The starting design is a nanobody modelled against a putative quinol monooxygenase from Acinetobacter. Its CDR1 and CDR2 lie against a helical face of the target, while CDR3 reaches along a neighbouring strand. Structures and outcomes throughout are computed, and no affinity has been measured.

Target: MNNIYIIATMHFLDVNKDELHRELSSIVELSRAESGNIRYDLHQDQLNKNSFVFYEVWEDETTLNTHKTSQHFQDFFAFVNKHATDVTIKNLSLFEL

Starting design: QVQLVESGGGLVQAGGSLRLSCAASGSTFSNAWMGWYRQAPGKQRELVATIFGNWGEIYADSVKGRFTISRDNAKNTVYLQMNSLKPEDTAVYYCRHNLFRSGKRDEYWGQGTQVTVSS

Folding the sequences together gives this model.
């Protein structure tokens, strides 16, 4: 099984707190509902409350690509494109020792 | 200073295709989110597509399945392949360069290229 692991980090600046939380809740809820999603965890930085980290696990590249074309992904990343800074996204493989 | 030069616009009949190009200079291209926006007369500028490095792309609903954004890092160029064009795609198309750094959004815009789709 070739699961895909993702770390995505982003920082939001000058955005309404209630709007940000609605957008974050929506992407988490809808992504977790996808059949190929194994894990979708949102973390908030303890010192910078506008900085967030997503930890995601997808069954394979096909299920990840389905996620990337979903309406909730497209909507969320349009929001990120408008309001976020310092965005990084890494696709990772499990390193087995 | 980032400079963006769009090209590839023009007049095309409905159902036709065009490929827009946006050449960037004066910046580190590979870290930027590059995108295309369009503005029809009397309307607000709207997102068409954005590409995030080599990771992914987003598209406006109205263009999904018809338009494809891509990039060539060696040429510092982003492309928009527009297929199955419709009269409602008529607009000035703008290239956007958005570089995330130090908690501040740095963005640049091109001058735009006209796309006209005749029925």
């Amino acid at each position: 099984m070739n699961n895909i692991y993702i770390i995505a980090t982003m920082h939001f600046l000058d955005v309404n707190k209630d709007e940000l939380h609605r957008e974050l809740s929506s992407i988490v809820e809808l992504s977790r509902a996808e059949s190929g999603n194994i894990r979708y965890d949102l973390h908030q930085d303890q010192l910078n409350k506008n900085s967030f980290v997503f930890y995601e696990v997808w069954e394979d590249e096909t299920t990840l690509n389905t996620h990337k074309t979903s309406q909730h992904f497209q909507d969320f990343f349009a929001f990120v494109n408008k309001h976020a800074t310092d965005v990084t996204i890494k696709n990772l493989s499990l390193f087995e020792l | 200073q980032v400079q963006l030069v769009e090209s590839g616009g023009g007049l095309v009949q409905a159902g036709g295709s065009l490929r827009l190009s946006c050449a960037a200079s004066g910046s580190t291209f590979s870290n930027a989110w590059m995108g295309w926006y369009r503005q029809a007369p009397g309307k607000q500028r709207e997102l068409v597509a954005t590409i995030f490095g080599n990771w992914g792309e987003i598209y406006a609903d109205s263009v999904k399945g018809r338009f494809t954004i891509s990039r060539d890092n060696a040429k510092n160029t982003v492309y928009l392949q527009m297929n199955s064009l419709k009269p409602e795609d008529t607009a000035v198309y703008y290239c956007r360069h958005n570089l995330f750094r130090s908690g501040k959004r740095d963005e640049y815009w091109g001058q735009g290229t006209q796309v006209t789709v005749s029925s």

Numbering runs sequentially along each chain rather than by an antibody scheme, and every substitution is in the binder. Binder W33, F52, W55 and I58 cover a largely hydrophobic target surface that includes F73, F77, V80, V87 and I89. Binder Y37 and R96 hydrogen-bond to target N81, and the backbone of E57 and Y59 to target Q74. In CDR3, F100 rests on the target from A84 to V87. Each mutant is made from, and compared with, the working design, meaning the best so far.

The predicted binding outcome for W33->F with I58->L is a gain. In CDR1, F33 keeps the tryptophan's contacts with target F77, V80 and N81 but gives up V87. In CDR2, L58 stays on target F77 and A78 and leaves F73 and Q74. Binder F52 now reaches target V87 and I89, while Y37 loses its bond to N81. The smaller ring may let the neighbouring aromatics settle better, though neither substitution is tested alone. Both are carried forward.

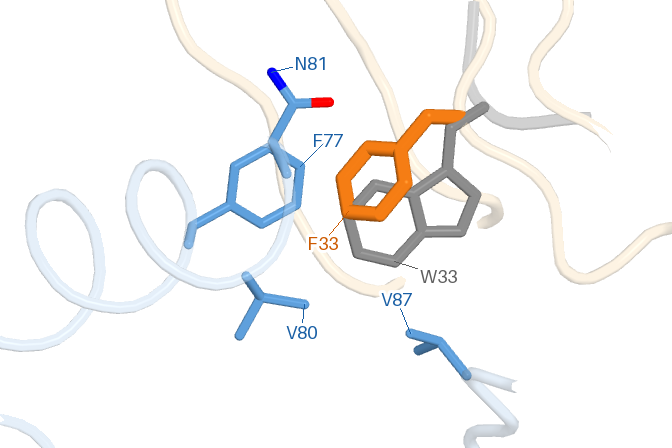
W33->F beside target F77, V80, N81 and V87, with the old side chain gray, the new one orange and target residues blue. Each close-up shows one of several predicted models, with close polar atoms joined by dashes; the text goes by what most predictions agree on, which may be fewer bonds.

After F33->Q and G56->H, the binder is expected to hold the target far more loosely than the working design does. No reliable pose emerges. Glutamine puts a polar amide where a ring lay on target F77 and V80, and histidine adds bulk where a CDR2 glycine grazed F73 and F77. Either could disturb the hydrophobic packing.

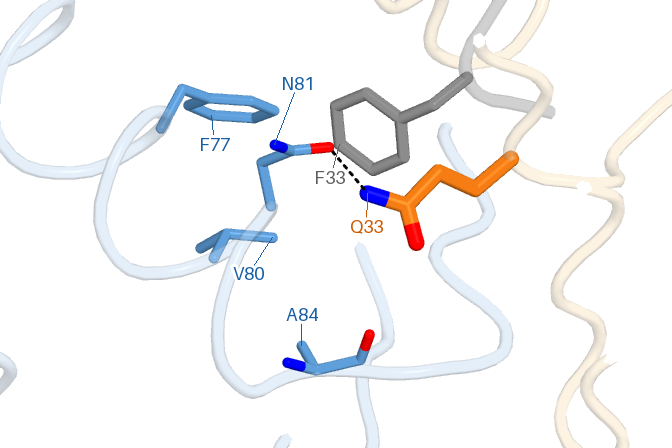
F33->Q with target F77, V80, N81 and A84.

The mutant combining R96->S and G103->K, both in CDR3, is a predicted winner. R96 only brushes target N81 by this stage, and serine makes no lasting contact. K103 retains the glycine's backbone hydrogen bond to target D86 and adds packing on H11 and D86, where its positive charge plausibly suits the aspartate. Binder K104 also gains a backbone-to-backbone bond with target T85, although R105 loses one to the K82 backbone. Both substitutions enter the working design.

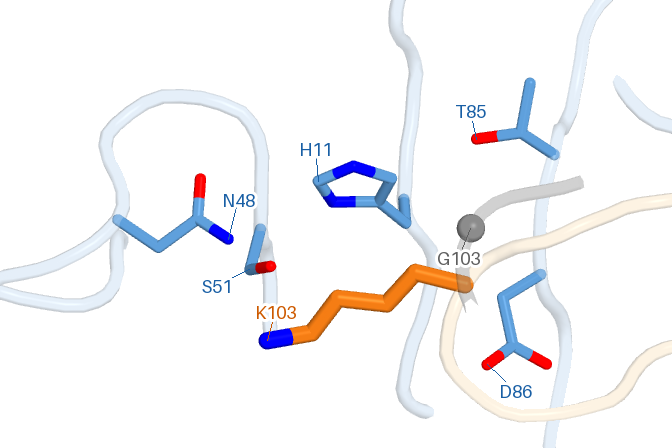
G103->K with target H11, N48, S51, T85 and D86.

For F100->M, S102->N and R105->Y, the computed outcome is a large loss. Methionine touches target A84 and T85 and pairs with the D86 backbone, but lacks the phenylalanine's contact with V87. N102 loses a marginal contact with target D86. R105 had been hydrogen-bonded to the backbone of target N81 and A84, at the end of the helix, and tyrosine finds no steady partner. The bond from binder K104 to target T85 goes too, suggesting that CDR3 loosens as a whole.

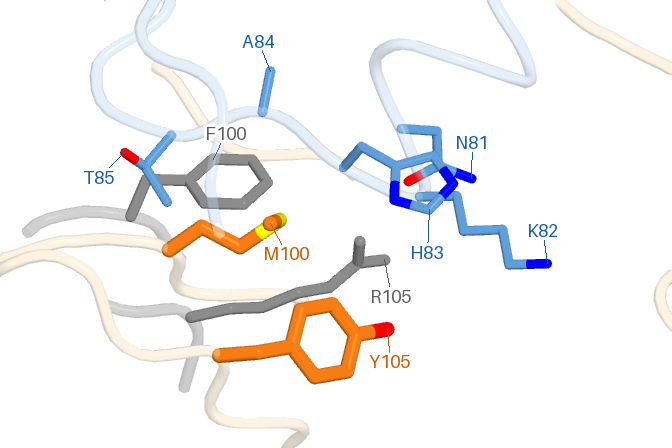
F100->M and R105->Y with target N81, K82, H83, A84 and T85, the old binder laid onto the new pose.

With F52->L and F100->L, the modelled hold on the target is much weaker. L52 keeps target F77 and V87 but no longer reaches I89. L100 keeps V87 but leaves T85 and D86, and binder K104 again loses its bond to target T85. Hydrophobicity alone appears insufficient, since leucine covers less of the strand than either ring does.

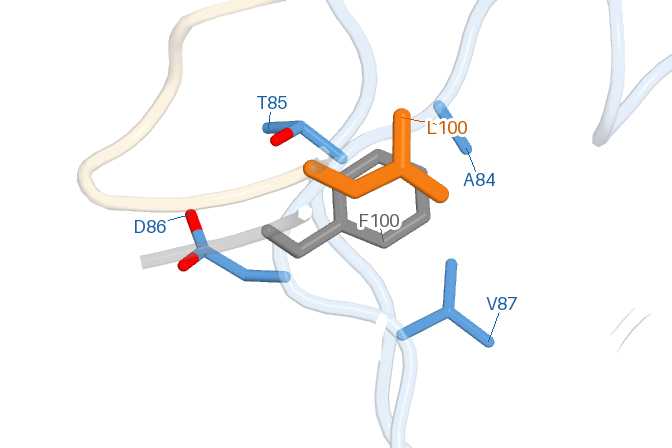
F100->L with target A84, T85, D86 and V87.

W55->F with R105->A is a predicted loser by a wide margin, and the model cannot place the binder with confidence. In the working design, W55 of CDR2 spans target M10, F73, F77, V80 and I89. Phenylalanine offers a smaller surface and no ring NH, while alanine cannot make the arginine's bonds to the target backbone. Either loss could account for the result.

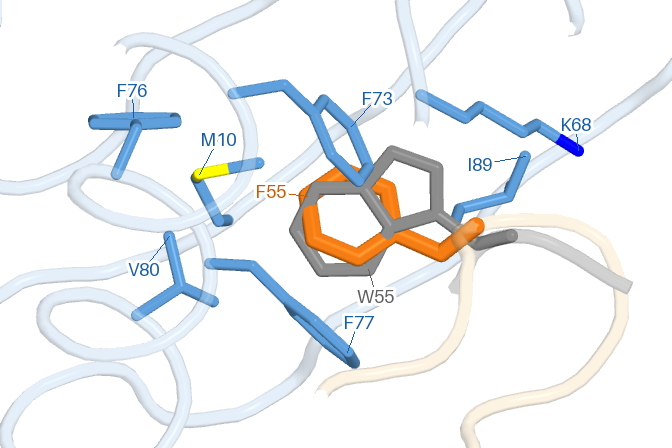
W55->F with target M10, K68, F73, F76, F77, V80 and I89.

The calculated result of G56->A, N98->T and K104->V is a gain. The new methyl group at 56 turns a glancing approach into packing on target F73 and F77, so this space may suit a small side chain better than the earlier histidine. Position 98 makes no steady contact before or after. V104 preserves the main-chain bond to target T85, which evidently does not require lysine. Elsewhere, binder N31 bonds to the target I89 backbone, Y37 recovers N81, and W55 exchanges M10 for I6, while F33 leaves V80. The credit cannot be divided, and all three substitutions are kept.

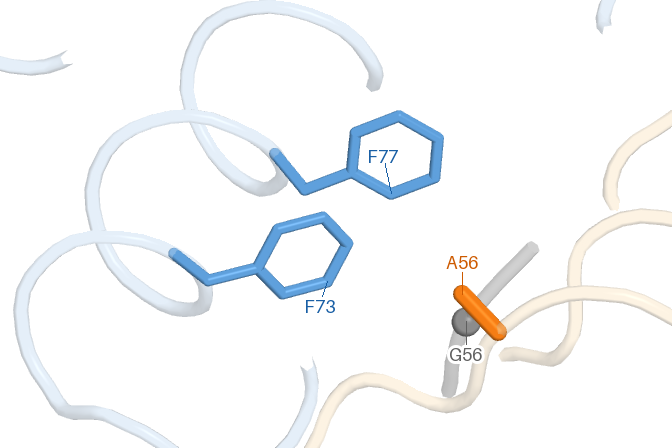
G56->A with target F73 and F77.

Following F33->A, L58->H and R105->Q, the binder is predicted to grip far less well, and its pose is unresolved. Alanine removes the ring lying on target F77 and N81, and histidine brings a polar ring to the leucine's place on Q74 and F77. Glutamine is shorter than arginine and uncharged, so it may serve the backbone of target N81 and A84 poorly.

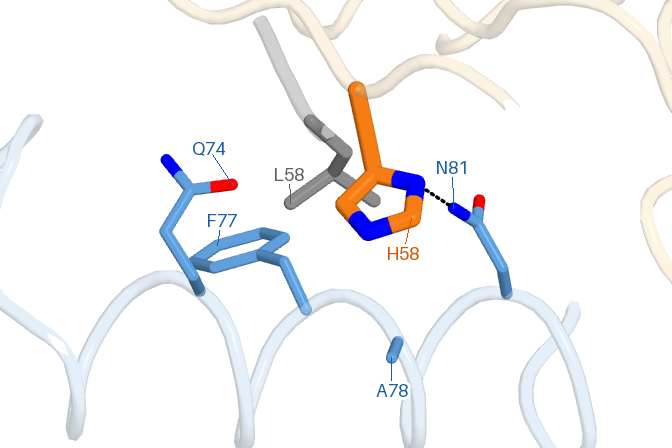
L58->H with target Q74, F77, A78 and N81.

V104->N together with R105->H counts as a heavy loser in the prediction. N104 only grazes target T85, without the backbone pairing that both lysine and valine supported. H105 rests on T85 instead of bonding to the target N81 and A84 backbone. Binder K103 also loses its packing and hydrogen bond to target D86, consistent with CDR3 slipping away from the strand.

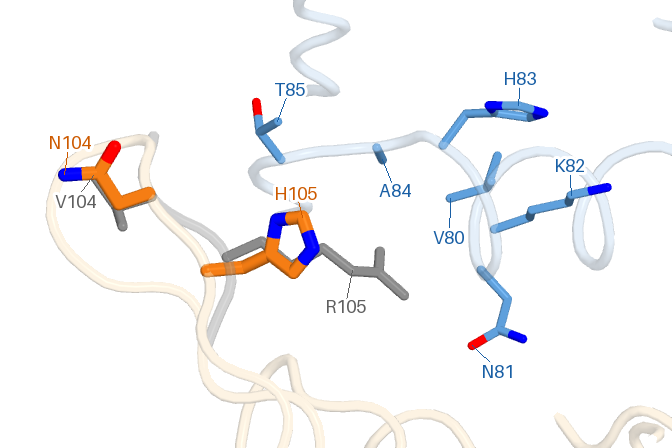
R105->H and V104->N with target V80, N81, K82, H83, A84 and T85.

The expected effect of N31->M and R105->N on binding is a large loss, with no dependable pose. N31, in CDR1, had been touching target T88 and bonding to the I89 backbone, which a methionine side chain is ill equipped to do. Asparagine at 105 can donate hydrogen bonds but probably lacks the reach. The end of a helix exposes backbone carbonyls, which are natural partners for a long, positively charged arginine.

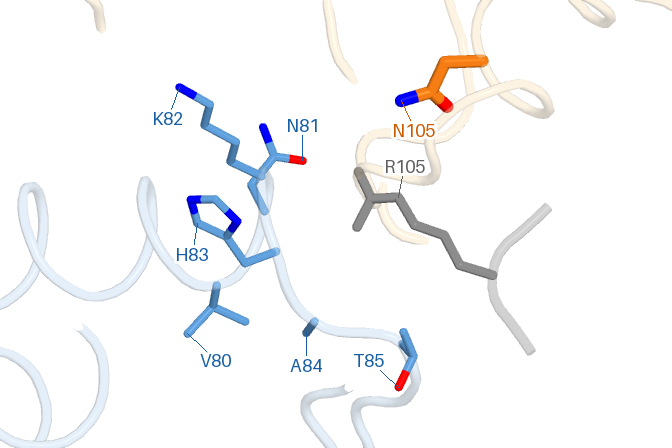
R105->N with target V80, N81, K82, H83, A84 and T85, the mutant laid onto the earlier design's pose.

Once N31->K, F52->P and Y59->D are introduced, the binder is computed to attach much more weakly. Its placement is uncertain, so only the old contacts offer a guide. Lysine replaces the short amide at target I89, and proline removes the ring bridging F77, V87 and I89 while constraining the CDR2 backbone. Y59 bonds to target Q74 through its main chain, so any harm from aspartate is likely indirect.

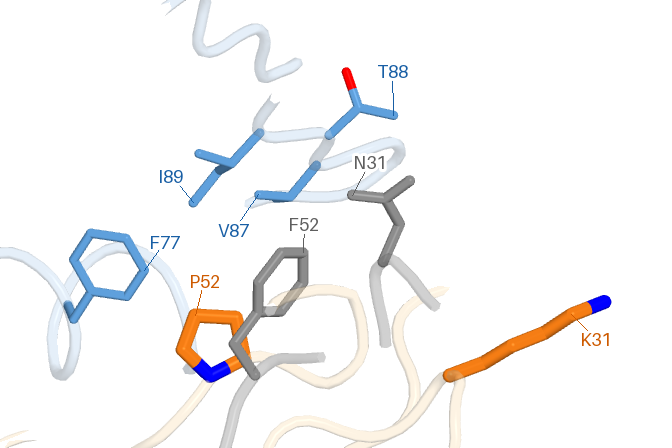
F52->P and N31->K with target F77, V87, T88 and I89.

R101->V with S102->N is neutral for predicted binding. Neither residue at 101 contacts the target steadily, and the serine's faint contact with target D86 disappears. Binder K103 loses its backbone bond to D86 at no evident cost. These CDR3 positions appear tolerant, which suggests that the earlier loss involving S102->N came from the changes at 100 or 105. The working design is unchanged.

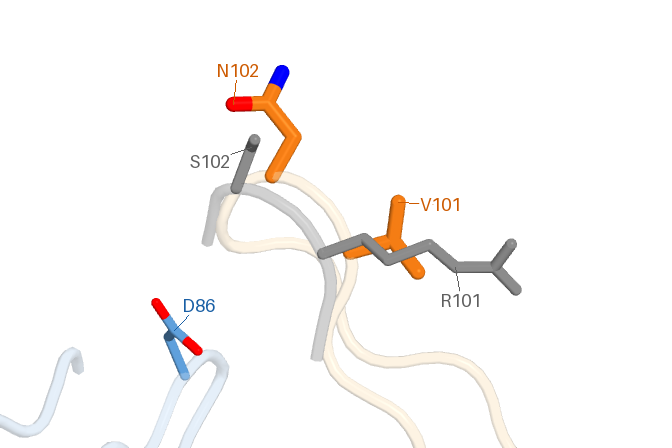
S102->N and R101->V with target D86.

In the model, F52->Y, E57->P and Y59->K yield a large loss, and no convincing complex forms. Tyrosine adds a hydroxyl to a ring that sits against nonpolar target F77, V87 and I89. Positions 57 and 59 both bond to target Q74 through their backbone, an arrangement that proline in particular could disrupt.

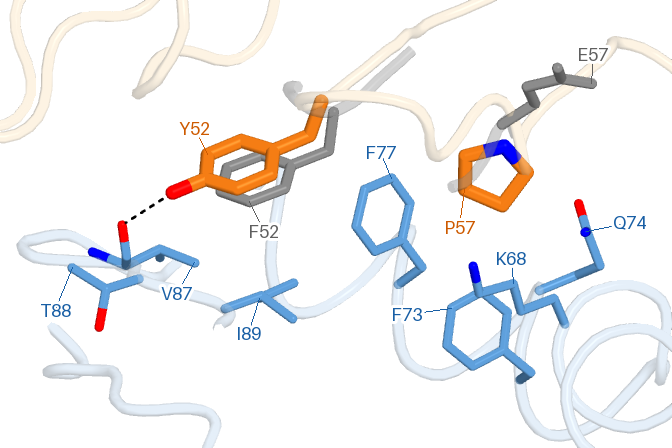
F52->Y and E57->P with target K68, F73, Q74, F77, V87, T88 and I89.

After F33->L, L58->F and S102->R, the predicted hold is far looser, and the pose is not well defined. The first two substitutions exchange aromatic and aliphatic side chains around target F77, while arginine adds bulk where serine skirted D86. Because 33 and 58 remain hydrophobic, the result hints that shape matters there, although the arginine may contribute.

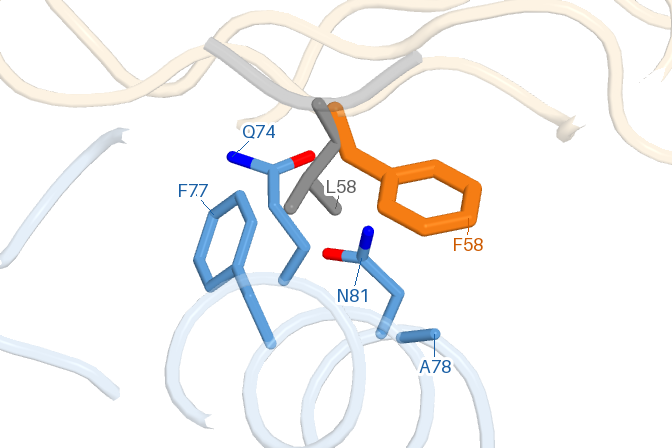
L58->F with target Q74, F77, A78 and N81.

F52->N with F100->S is, by prediction, a substantial loser. N52 keeps only target F77, giving up V87 and I89. S100 touches target T85 and forms hydrogen bonds with the D86 backbone, but it too leaves V87. Binder Y37 loses target N81, and W55 moves from I6 and K68 toward F77 and V80. The new polar bonds apparently cannot replace aromatic cover of the strand.

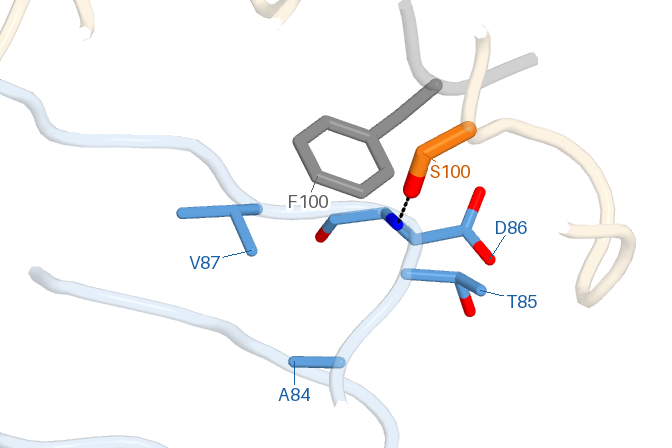
F100->S with target A84, T85, D86 and V87.

The predicted outcome for L58->I and R105->Y is a large loss. Isoleucine, the starting residue, stays on target F77 and trades Q74 for A78. Tyrosine merely skims target A84 and T85 in place of the arginine's hydrogen bonds. Binder W55 also loses target F73 and its bonds to K68 and N91. Position 105 is the likelier cause, given its other substitutions, but the reversal at 58 cannot be excluded.

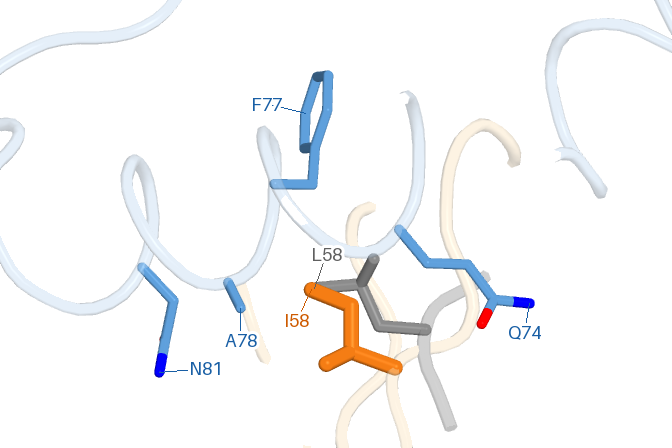
L58->I with target Q74, F77, A78 and N81.

The best design overall carries W33->F, G56->A, I58->L, R96->S, N98->T, G103->K and K104->V. It is predicted to bind far better than the starting design, and its interface is modelled with confidence.

Final design: QVQLVESGGGLVQAGGSLRLSCAASGSTFSNAFMGWYRQAPGKQRELVATIFGNWAELYADSVKGRFTISRDNAKNTVYLQMNSLKPEDTAVYYCSHTLFRSKVRDEYWGQGTQVTVSS

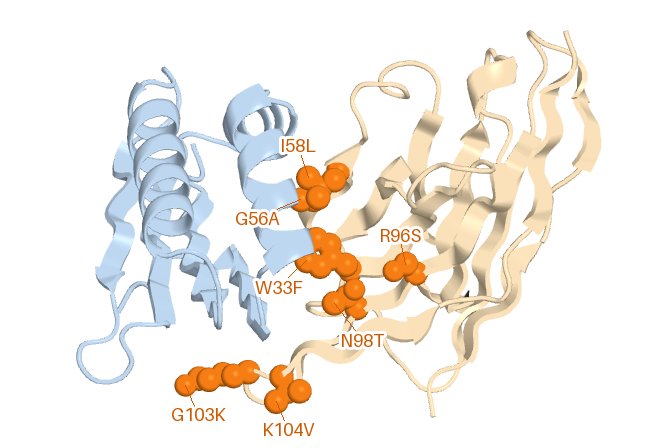
The whole final complex, with the target pale blue, the binder pale orange and side chains that differ from the start as orange spheres.

For this target, the predictions favor closely fitted hydrophobic cover of F73, F77, V87 and I89. The binder supplies it with phenylalanine at 33, 52 and 100, tryptophan at 55, alanine at 56 and leucine at 58. Around that patch they favor binder N31 against the target I89 backbone, an undisturbed backbone at 57 and 59 beside Q74, lysine at 103 beside H11 and D86, and a residue at 104 that keeps main-chain pairing with T85. They also favor arginine at 105 for the backbone of target N81 and A84, since every mutant lacking it fares far worse. Positions 96, 98 and 101 appear permissive, and 102 accepts asparagine. The changes to avoid are polar or aliphatic replacements for the phenylalanines, a smaller ring at 55, rings at 56 or 58, proline in CDR2 and loss of R105. Because every mutant combines substitutions, these single-position preferences remain inferences.